# Minibinder variants against a Lachnospiraceae N-hydroxyarylamine O-acetyltransferase

This site on N-hydroxyarylamine O-acetyltransferase from Lachnospiraceae posed a problem of mixed chemistry. Its strands and loops presented nonpolar side chains among acidic and basic ones, so a binder had to cover greasy patches while leaving nearby charges with either water or a partner.

All structures and binding changes described here were computed predictions, not laboratory measurements.

Target sequence: MLEESFERLNKEQCATYLKRLGLSLPDQLSSGFLDKLIQTHLYKIPFENLDLIKDHKVISTDLETVYQKIVLGNRGGYCFELNALFLGLLRGLGYTAYPIACRVLMRPGLRMPTHRASVVCLEDRKYFCDVGYGGIACIRGAVMEPGKVTETEFGDFFFERECVGWLNFWYQSQKSGQEKPVKIFMVSEIPSAPVDFAPANEAMCRQGSMFYDKLIVQKMTPYGPVSIDGSCFTIRGKEGKRVSELSSREELLKILKEEFQIEISL

Starting sequence of the 75-residue minibinder: MTLTEFIEEVKRIKGDKSLSRDEIKNQVIELALDFHEKEESKEDKQKALKALRRLMADIDDDDVDVMIWRLRYMI

Predicted structure:
């Protein structure tokens, strides 16, 4: 019953999604291909809350609706869309995978889980997979073994045991060398049903949520994240970071098209 | 501390020629996290974050990115 509830795309949808990522079907379902899926997704499909900003309505997490919006419609989404869709791809390709609840620890205090991610089981290991966080991103499947480090070009990620059934997910930045590791999530070791995320999805779509009135659009690039936060546009390239203020709807729509490949009416 | 006092203090830290780039970064991060923890006005926290993105634009450092991500959740 529970496993049948996990999101799963069909073969045609998986093929179309892979084409959207610029990938071919692999000869084998490996951890290397998993890393490729995560990285290319993060580079090509943005985190974005445009539908919530536009309409102030609860965002649908129905898998067919999300597939049509993101894969066919060349949109992004927020965590409950992106990670539902990605789990659908992982399982449709044949990975053994399931969804898990995450508590965001970037805000002080213990709060209800408002994030979801996926676990891939491959040979005797579990990999944490998250393509839906609008902040710090691990561009690889992160090994869910306390004390093991997943190294990336953007920093190191590792797990630490919080208590029975819960792991802390940590990030250590690379460039400064002085900042202490940061707890990003408390991650469940127990599979959730997709329906378990509905209350949190609704809560994050209501007035008072960080996503309700503030535009957030973000993708990863080989040079780091590129983002819109309200009217603040940050871009990264070979010359480093540049920050500018978007002064009009026309400028916003131009940036969405040019930098994020999103065409939308606002 | 008021929003105006916060912004002025960030500018003062950034203008302190006796501080290294890392020292400026670390002092601004500490100040910003403290301001957002203590400030109750959601609007003032949003304005502070917007000002920080502009004022720290010349520092391309992952710790600044982490600060921005943390501050969004504290609003």
């Amino acid at each position: 019953m529970l496993e049948e509830s996990f999101e799963r795309l069909n073969k045609e949808q998986c093929a179309t999604y892979l084409k959207r990522l610029g990938l071919s079907l692999p000869d084998q379902l490996s951890s290397g291909f998993l890393d490729k899926l995560i990285q290319t997704h993060l580079y090509k499909i943005p985190f974005e809350n445009l539908d919530l900003i536009k309409d102030h309505k609860v965002i649908s997490t129905d898998l067919e609706t999300v597939y049509q919006k993101i894969v066919l419609g060349n949109r992004g989404g927020y965590c409950f869309e992106l990670n539902a869709l990605f789990l659908g791809l992982l399982r449709g390709l044949g990975y053994t995978a399931y969804p898990i609840a995450c508590r965001v620890l970037m805000r002080p205090g213990l709060r209800m889980p408002t994030h979801r991610a996926s676990v891939v089981c491959l040979e005797d290991r579990k990999y944490f997979c998250d393509v839906g966080y609008g902040g710090i991103a691990c561009i690889r499947g992160a090994v869910m073994e306390p004390g093991k480090v997943t190294e990336t070009e953007f920093g190191d990620f590792f797990f630490e045991r919080e208590c029975v059934g819960w792991l802390n997910f940590w990030y250590q930045s690379q460039k400064s060398g002085q900042e202490k590791p940061v707890k990003i999530f408390m991650v469940s070791e127990i599979p959730s049903a997709p329906v378990d995320f509905a209350p949190a999805n609704e809560a994050m779509c209501r007035q008072g949520s960080m996503f309700y009135d503030k535009l957030i659009v973000q993708k990863m690039t080989p040079y780091g994240p590129v983002s819109i936060d309200g009217s603040c546009f940050t871009i990264r390239g070979k010359e480093g970071k540049r920050v500018s203020e978007l002064s009009s709807r026309e400028e916003l729509l131009k940036i969405l098209k040019e930098e994020f490949q999103i065409e939308i009416s606002l | 501390m008021t929003l105006t006092e916060f912004i002025e203090e960030v500018k003062r830290i950034k203008g302190d020629k006796s501080l290294s780039r890392d020292e400026i970064k670390n002092q601004v991060i500490e100040l910003a996290l403290d301001f957002h923890e203590k400030e109750e006005s959601k609007e003032d926290k949003q304005k502070a974050l917007k000002a920080l993105r502009r004022l720290m634009a010349d520092i391309d450092d992952d710790d600044v990115d982490v600060m921005i991500w943390r501050l969004r959740y504290m609003i």

The starting binder engaged mainly through its third and fourth helices. Helix 3 faced target Asp229, Cys232 and Glu245, while helix 4 lay against target Met106, Tyr133, Ile136, Tyr171 and Val182. A script chose the mutations, and each candidate was made from and compared with the parent sequence, meaning the best design at that point.

## Arg53His

As a result of Arg53His, predicted affinity increased greatly. In helix 3, the arginine had rested against target Asp229 and Cys232 and formed a salt bridge with the aspartate. Histidine kept both neighbors and replaced the salt bridge with a hydrogen bond. Elsewhere, binder Asp60 gained a salt bridge with target Arg236.

The compact ring may have fitted against the target's strands better than the long, flexible arginine while still giving the aspartate a polar partner. This candidate became the parent sequence.

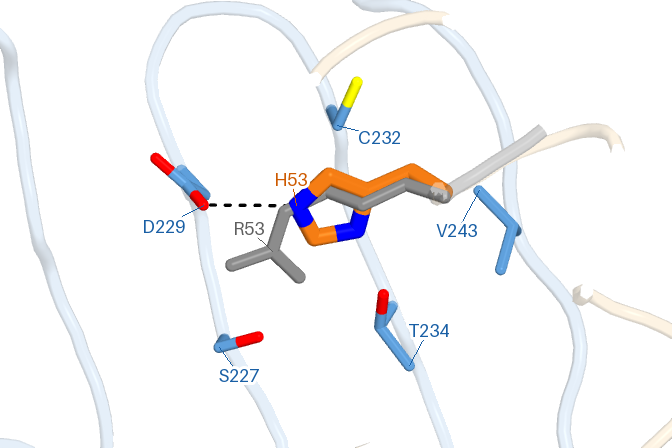
Arg53His, with the old side chain in gray, the new one in orange, and target Ser227, Asp229, Cys232, Thr234 and Val243 in blue. Only one of the repeated predictions is pictured each time, with dashes for its possible hydrogen bonds; the text counts only contacts that most of the models share.

## Val66Tyr

With Val66Tyr, the binder was predicted to hold the target more loosely. The helix 4 valine had nestled against target Tyr171 and Val182. Tyrosine kept Val182 but exchanged Tyr171 for target Met106.

Binder Lys42 gained a hydrogen bond to the backbone of target Gly208, and binder Arg72 gained contact with target Asp229, but these did not compensate. The large phenol probably suited the space less well than a small branched side chain. Val66 was retained.

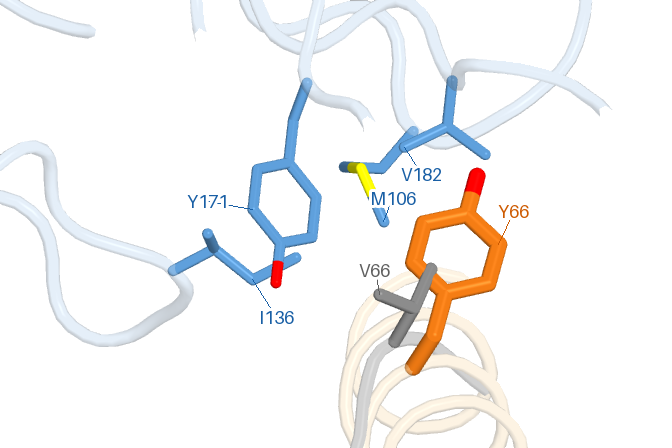
Val66Tyr beside target Met106, Ile136, Tyr171 and Val182.

## Arg54Phe

Given Arg54Phe, the binder was expected to bind the target better. This helix 3 arginine had formed a salt bridge with target Glu245. Phenylalanine gave up that pairing and lay across target Cys232, Val243, Ser244 and Glu245.

Covering this strand surface with an aromatic ring was plausibly worth more than an ion pair, which must compete with water. The mutation joined His53 in the parent sequence.

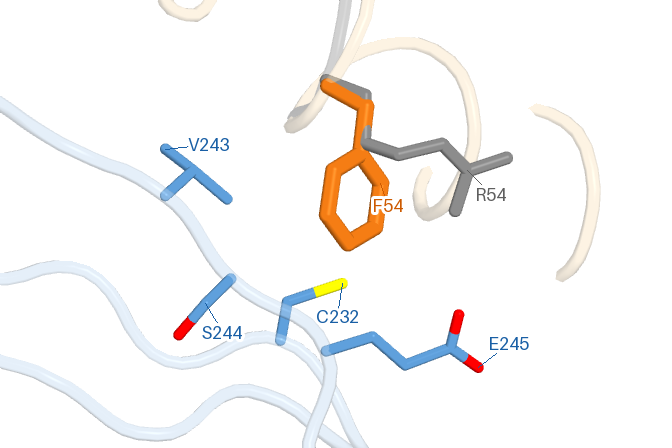
Arg54Phe with target Cys232, Val243, Ser244 and Glu245.

## Ile59Tyr/Asp62Pro

Ile59Tyr/Asp62Pro was favorable for predicted binding. Binder position 59, in the loop between helices 3 and 4, made a backbone hydrogen bond to target Lys241 both before and after. Binder position 62, at the start of helix 4, likewise stayed against target Ser173 and Lys175.

The contacts therefore did not explain the gain. Proline can stiffen the start of a helix, but neither mutation was tested alone, so neither could be credited. Both were carried forward.

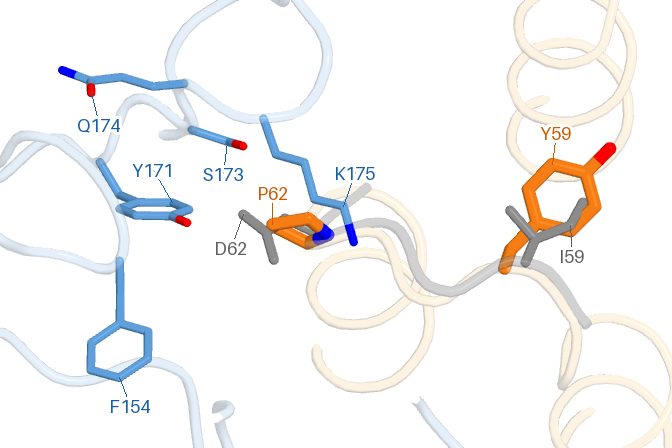
Ile59Tyr/Asp62Pro with target Phe154, Tyr171, Ser173, Gln174 and Lys175.

## Trp69Phe

For the Trp69Phe candidate, computed binding was about level with the parent sequence. The helix 4 tryptophan had covered target Gly135, Ile136 and Pro225 and hydrogen-bonded to target Gln218. Phenylalanine touched Gly135, Ile136 and Gln218 without the hydrogen bond, and binder Asp65 gained contact with Ile136.

The indole's extra size and polar group appeared dispensable. With no gain from the change, Trp69 stayed.

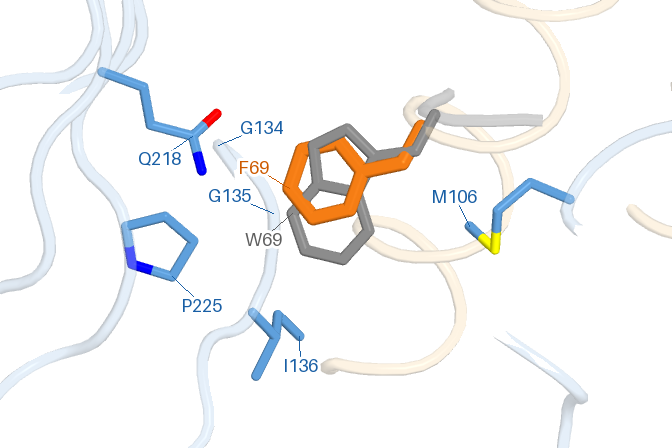
Trp69Phe among target Met106, Gly134, Gly135, Ile136, Gln218 and Pro225.

## Met56Asp/Asp63Tyr

Following Met56Asp/Asp63Tyr, predicted affinity decreased. In helix 3, Asp56 kept the backbone hydrogen bond to target Lys241 and added close contact and a salt bridge with it. In helix 4, Tyr63 removed a negative charge near target Glu179 and touched both that residue and target Ser173.

Elsewhere, however, binder Trp69 lost target Ile136 and Pro225, and binder Lys50 lost target Cys232. Binder Pro62 picked up Ile136, while binder Asp22 and Asp61 came near the like-charged Glu179. A wider shift of the interface may have outweighed the local benefits, though it could not be assigned to either mutation. Neither was kept.

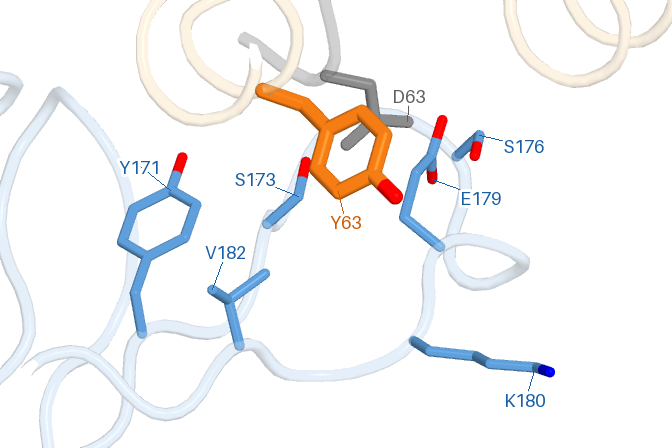
Asp63Tyr with target Tyr171, Ser173, Ser176, Glu179, Lys180 and Val182.

## Gln46Asn

With Gln46Asn, the binder was modelled to bind much like the parent sequence. Both amides hydrogen-bonded from helix 3 to target Lys214, whose flexible side chain could presumably accommodate the shorter partner. Gln46 remained.

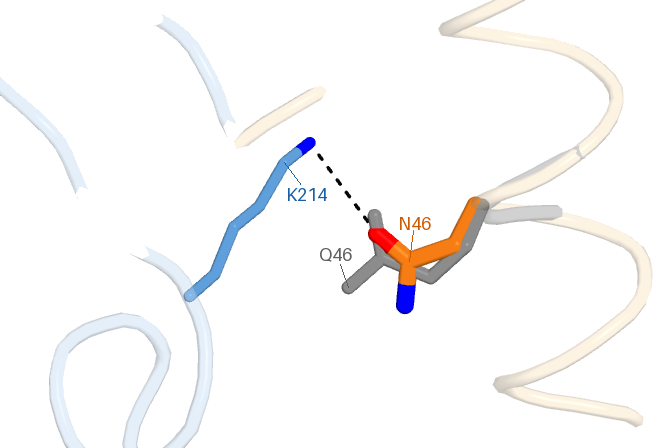
Gln46Asn next to target Lys214.

## Pro62Tyr

Given Pro62Tyr, the binder was expected to bind about as well as before. Proline had touched target Ser173 and Lys175 from the start of helix 4. Tyrosine instead reached target Phe154, Tyr171, Met220 and Pro225 and hydrogen-bonded to the backbone of target Ala137. Binder Asp65 also met Pro225, and binder Arg70 replaced binder Val66 against target Val182.

The new contacts may only have offset those given up, so a richer set of neighbors brought no predicted advantage. Pro62 was retained.

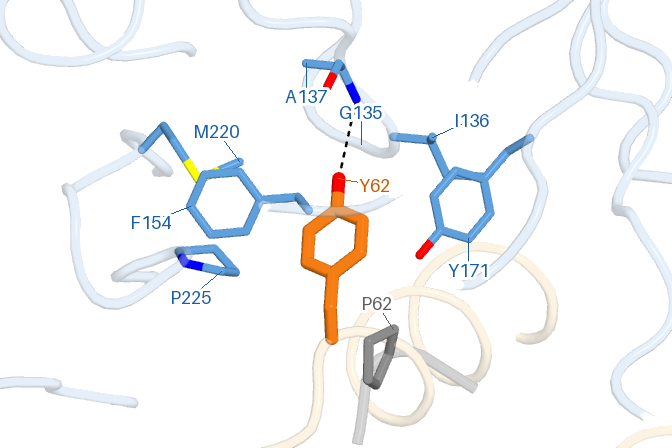
Pro62Tyr with target Gly135, Ile136, Ala137, Phe154, Tyr171, Met220 and Pro225.

## Ile68Met

Ile68Met was essentially neutral for predicted binding. The helix 4 isoleucine had only grazed target Asp229, and methionine found no consistent partner on the target. The position seemed peripheral to the interface, and the mutation was set aside.

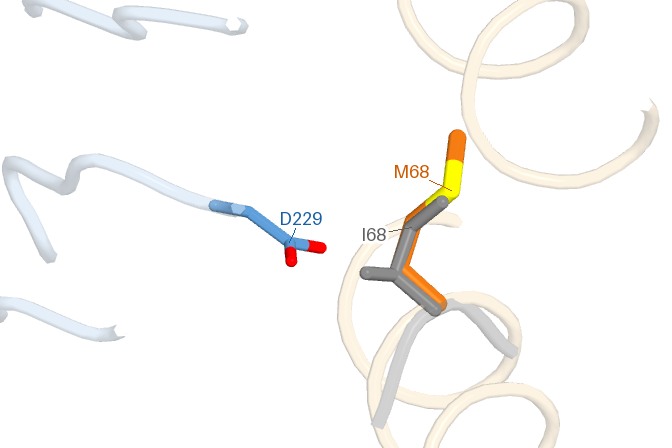
Ile68Met shown with target Asp229.

## Lys50Leu/Tyr73Glu

Computed binding of the Lys50Leu/Tyr73Glu candidate was on a par with the parent sequence. In helix 3, Lys50 had touched target Cys232 and formed a salt bridge with target Glu245. Leucine merely brushed those residues and target Ser231.

In helix 4, Tyr73 had contacted target Val104, Met106, Arg107, Tyr133 and Met210. Glutamate stayed against Met106, Arg107 and Met210, kept the backbone hydrogen bond to Arg107 and hydrogen-bonded to Tyr133. Binder Arg72 lost its salt bridge with target Asp229. The lost ion pairs seemed inessential, although the two mutations could have offset each other. The parent sequence was unchanged.

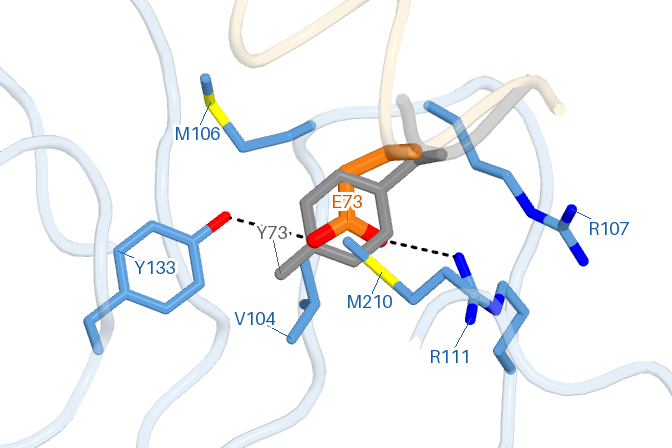
Tyr73Glu among target Val104, Met106, Arg107, Arg111, Tyr133 and Met210.

## Gln46Asn/Trp69Asn

After Gln46Asn/Trp69Asn, predicted affinity held roughly steady. Binder Asn46 again preserved the hydrogen bond to target Lys214. Binder Asn69 gave up the tryptophan's contacts with target Gly135, Ile136, Gln218 and Pro225, instead touching target Met106 and hydrogen-bonding to target Tyr133.

Since Gln46Asn had been neutral alone, this suggested that position 69 did not require an aromatic ring. Neither mutation was adopted.

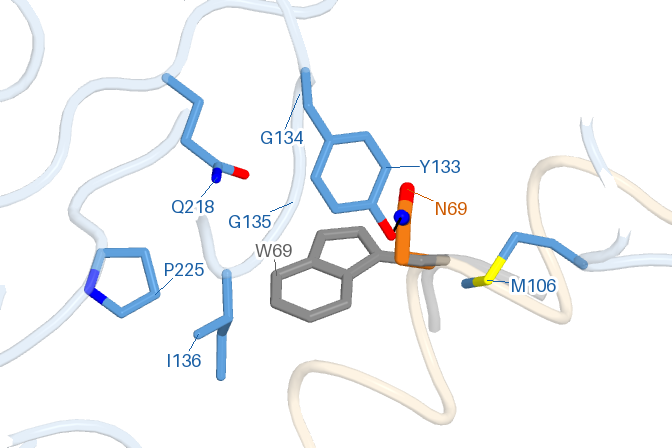
Trp69Asn with target Met106, Tyr133, Gly134, Gly135, Ile136, Gln218 and Pro225.

## Tyr73Gln/Ile75Arg

With Tyr73Gln/Ile75Arg, the binder was predicted to hold the target about as tightly as the parent sequence did. Glutamine lost target Val104 and Tyr133 but kept target Met106, Arg107 and Met210, along with the backbone hydrogen bond to Arg107.

At the binder's C-terminus, isoleucine had scarcely reached target Lys214, whereas arginine lay against target Met210 and formed a salt bridge with target Asp213. An ion pair at a mobile chain end may have added little, or it may have balanced a small loss. The pair was not carried forward.

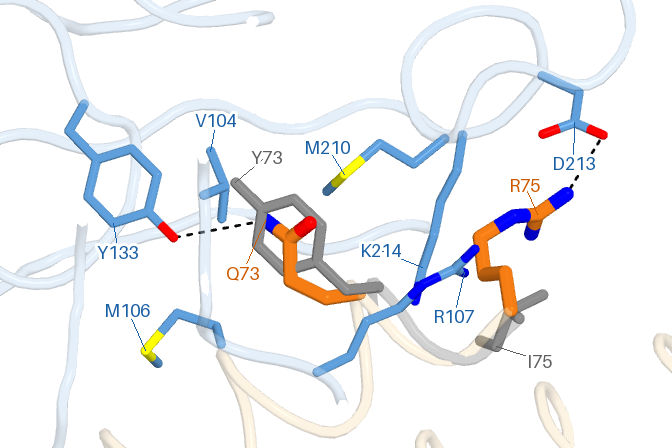
Tyr73Gln/Ile75Arg with target Val104, Met106, Arg107, Tyr133, Met210, Asp213 and Lys214.

## Lys42Ala

Given Lys42Ala, the binder was expected to bind much the same. The helix 3 lysine had made only glancing contact with target Gly208 and Asp213, and alanine made none that persisted. There was apparently little to lose here, and Lys42 stayed.

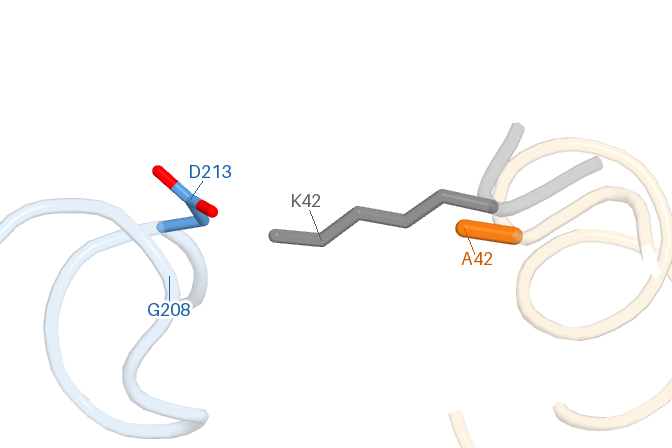
Lys42Ala shown with target Gly208 and Asp213.

## Tyr73Thr

Tyr73Thr was about neutral for modelled binding. Of the tyrosine's partners near the end of helix 4, threonine retained only target Arg107, through close contact and the backbone hydrogen bond.

That bond survived in every substitution at this position, which suggested that main-chain placement mattered more than the ring. Tyr73 remained in the parent sequence.

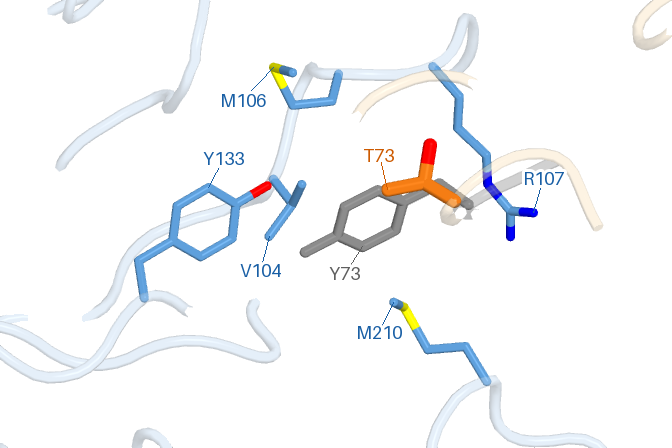
Tyr73Thr with target Val104, Met106, Arg107, Tyr133 and Met210.

## Val66Ile

For the Val66Ile candidate, predicted binding roughly matched the parent sequence. Isoleucine sat against target Tyr171 and Val182 as valine had, and binder Asp63 gained a hydrogen bond to target Ser176.

Taken with Val66Tyr, this implied that the helix 4 position had room for one more carbon but was poorly suited to a phenol. Val66 was kept.

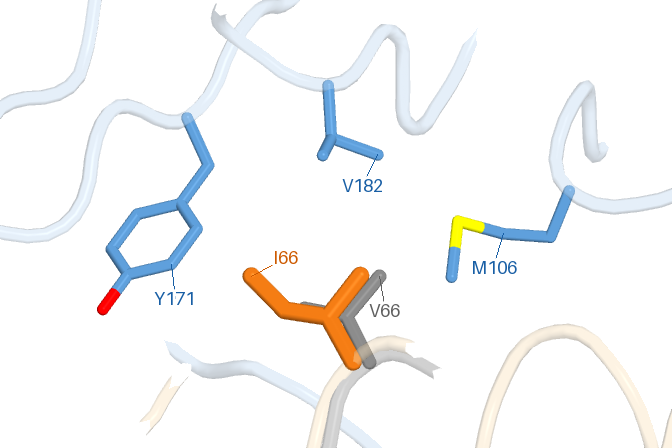
Val66Ile beside target Met106, Tyr171 and Val182.

## The resulting design

The best design overall was Arg53His/Arg54Phe/Ile59Tyr/Asp62Pro. It was predicted to bind far better than the starting sequence, and its interface was modelled with confidence.

Final sequence: MTLTEFIEEVKRIKGDKSLSRDEIKNQVIELALDFHEKEESKEDKQKALKALHFLMADYDDPDVDVMIWRLRYMI

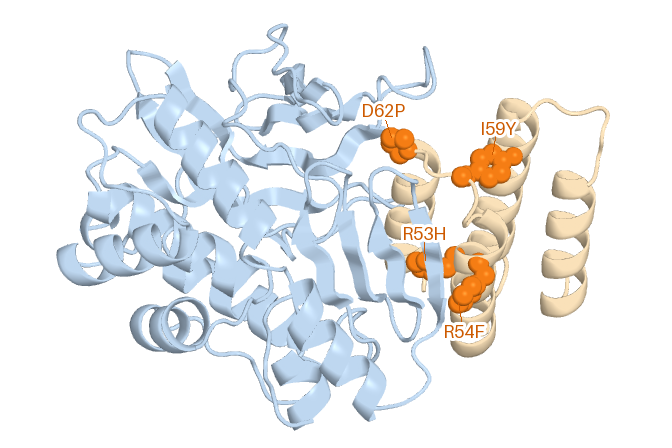
The whole final complex, with the target in pale blue, the binder in pale orange and the side chains that differ from the start as orange spheres.

## What the target wanted from a binder

The clearest predicted preferences lay on binder helix 3. The predictions favored a compact hydrogen-bonding histidine at position 53, facing target Asp229 and Cys232, and a phenylalanine ring at position 54, covering target Cys232 and Val243 through Glu245. Each outperformed a salt-bridging arginine. Tyr59 and Pro62 were favored as a pair, in a region where the binder's backbone bonded to target Lys241 and binder Asp60 and Asp65 paired with target Arg236.

On helix 4, the predictions favored a branched aliphatic residue, valine or isoleucine, at position 66 against target Tyr171 and Val182. Binder positions 69 and 73 made broad contacts but tolerated smaller polar side chains, and the changes tried at 42, 46 and 68 made little difference.

The predictions argued against tyrosine at position 66 and against the Met56Asp/Asp63Tyr combination. They also cautioned against judging a mutation by its added contacts or salt bridges alone, since several candidates gained these without any improvement in predicted binding.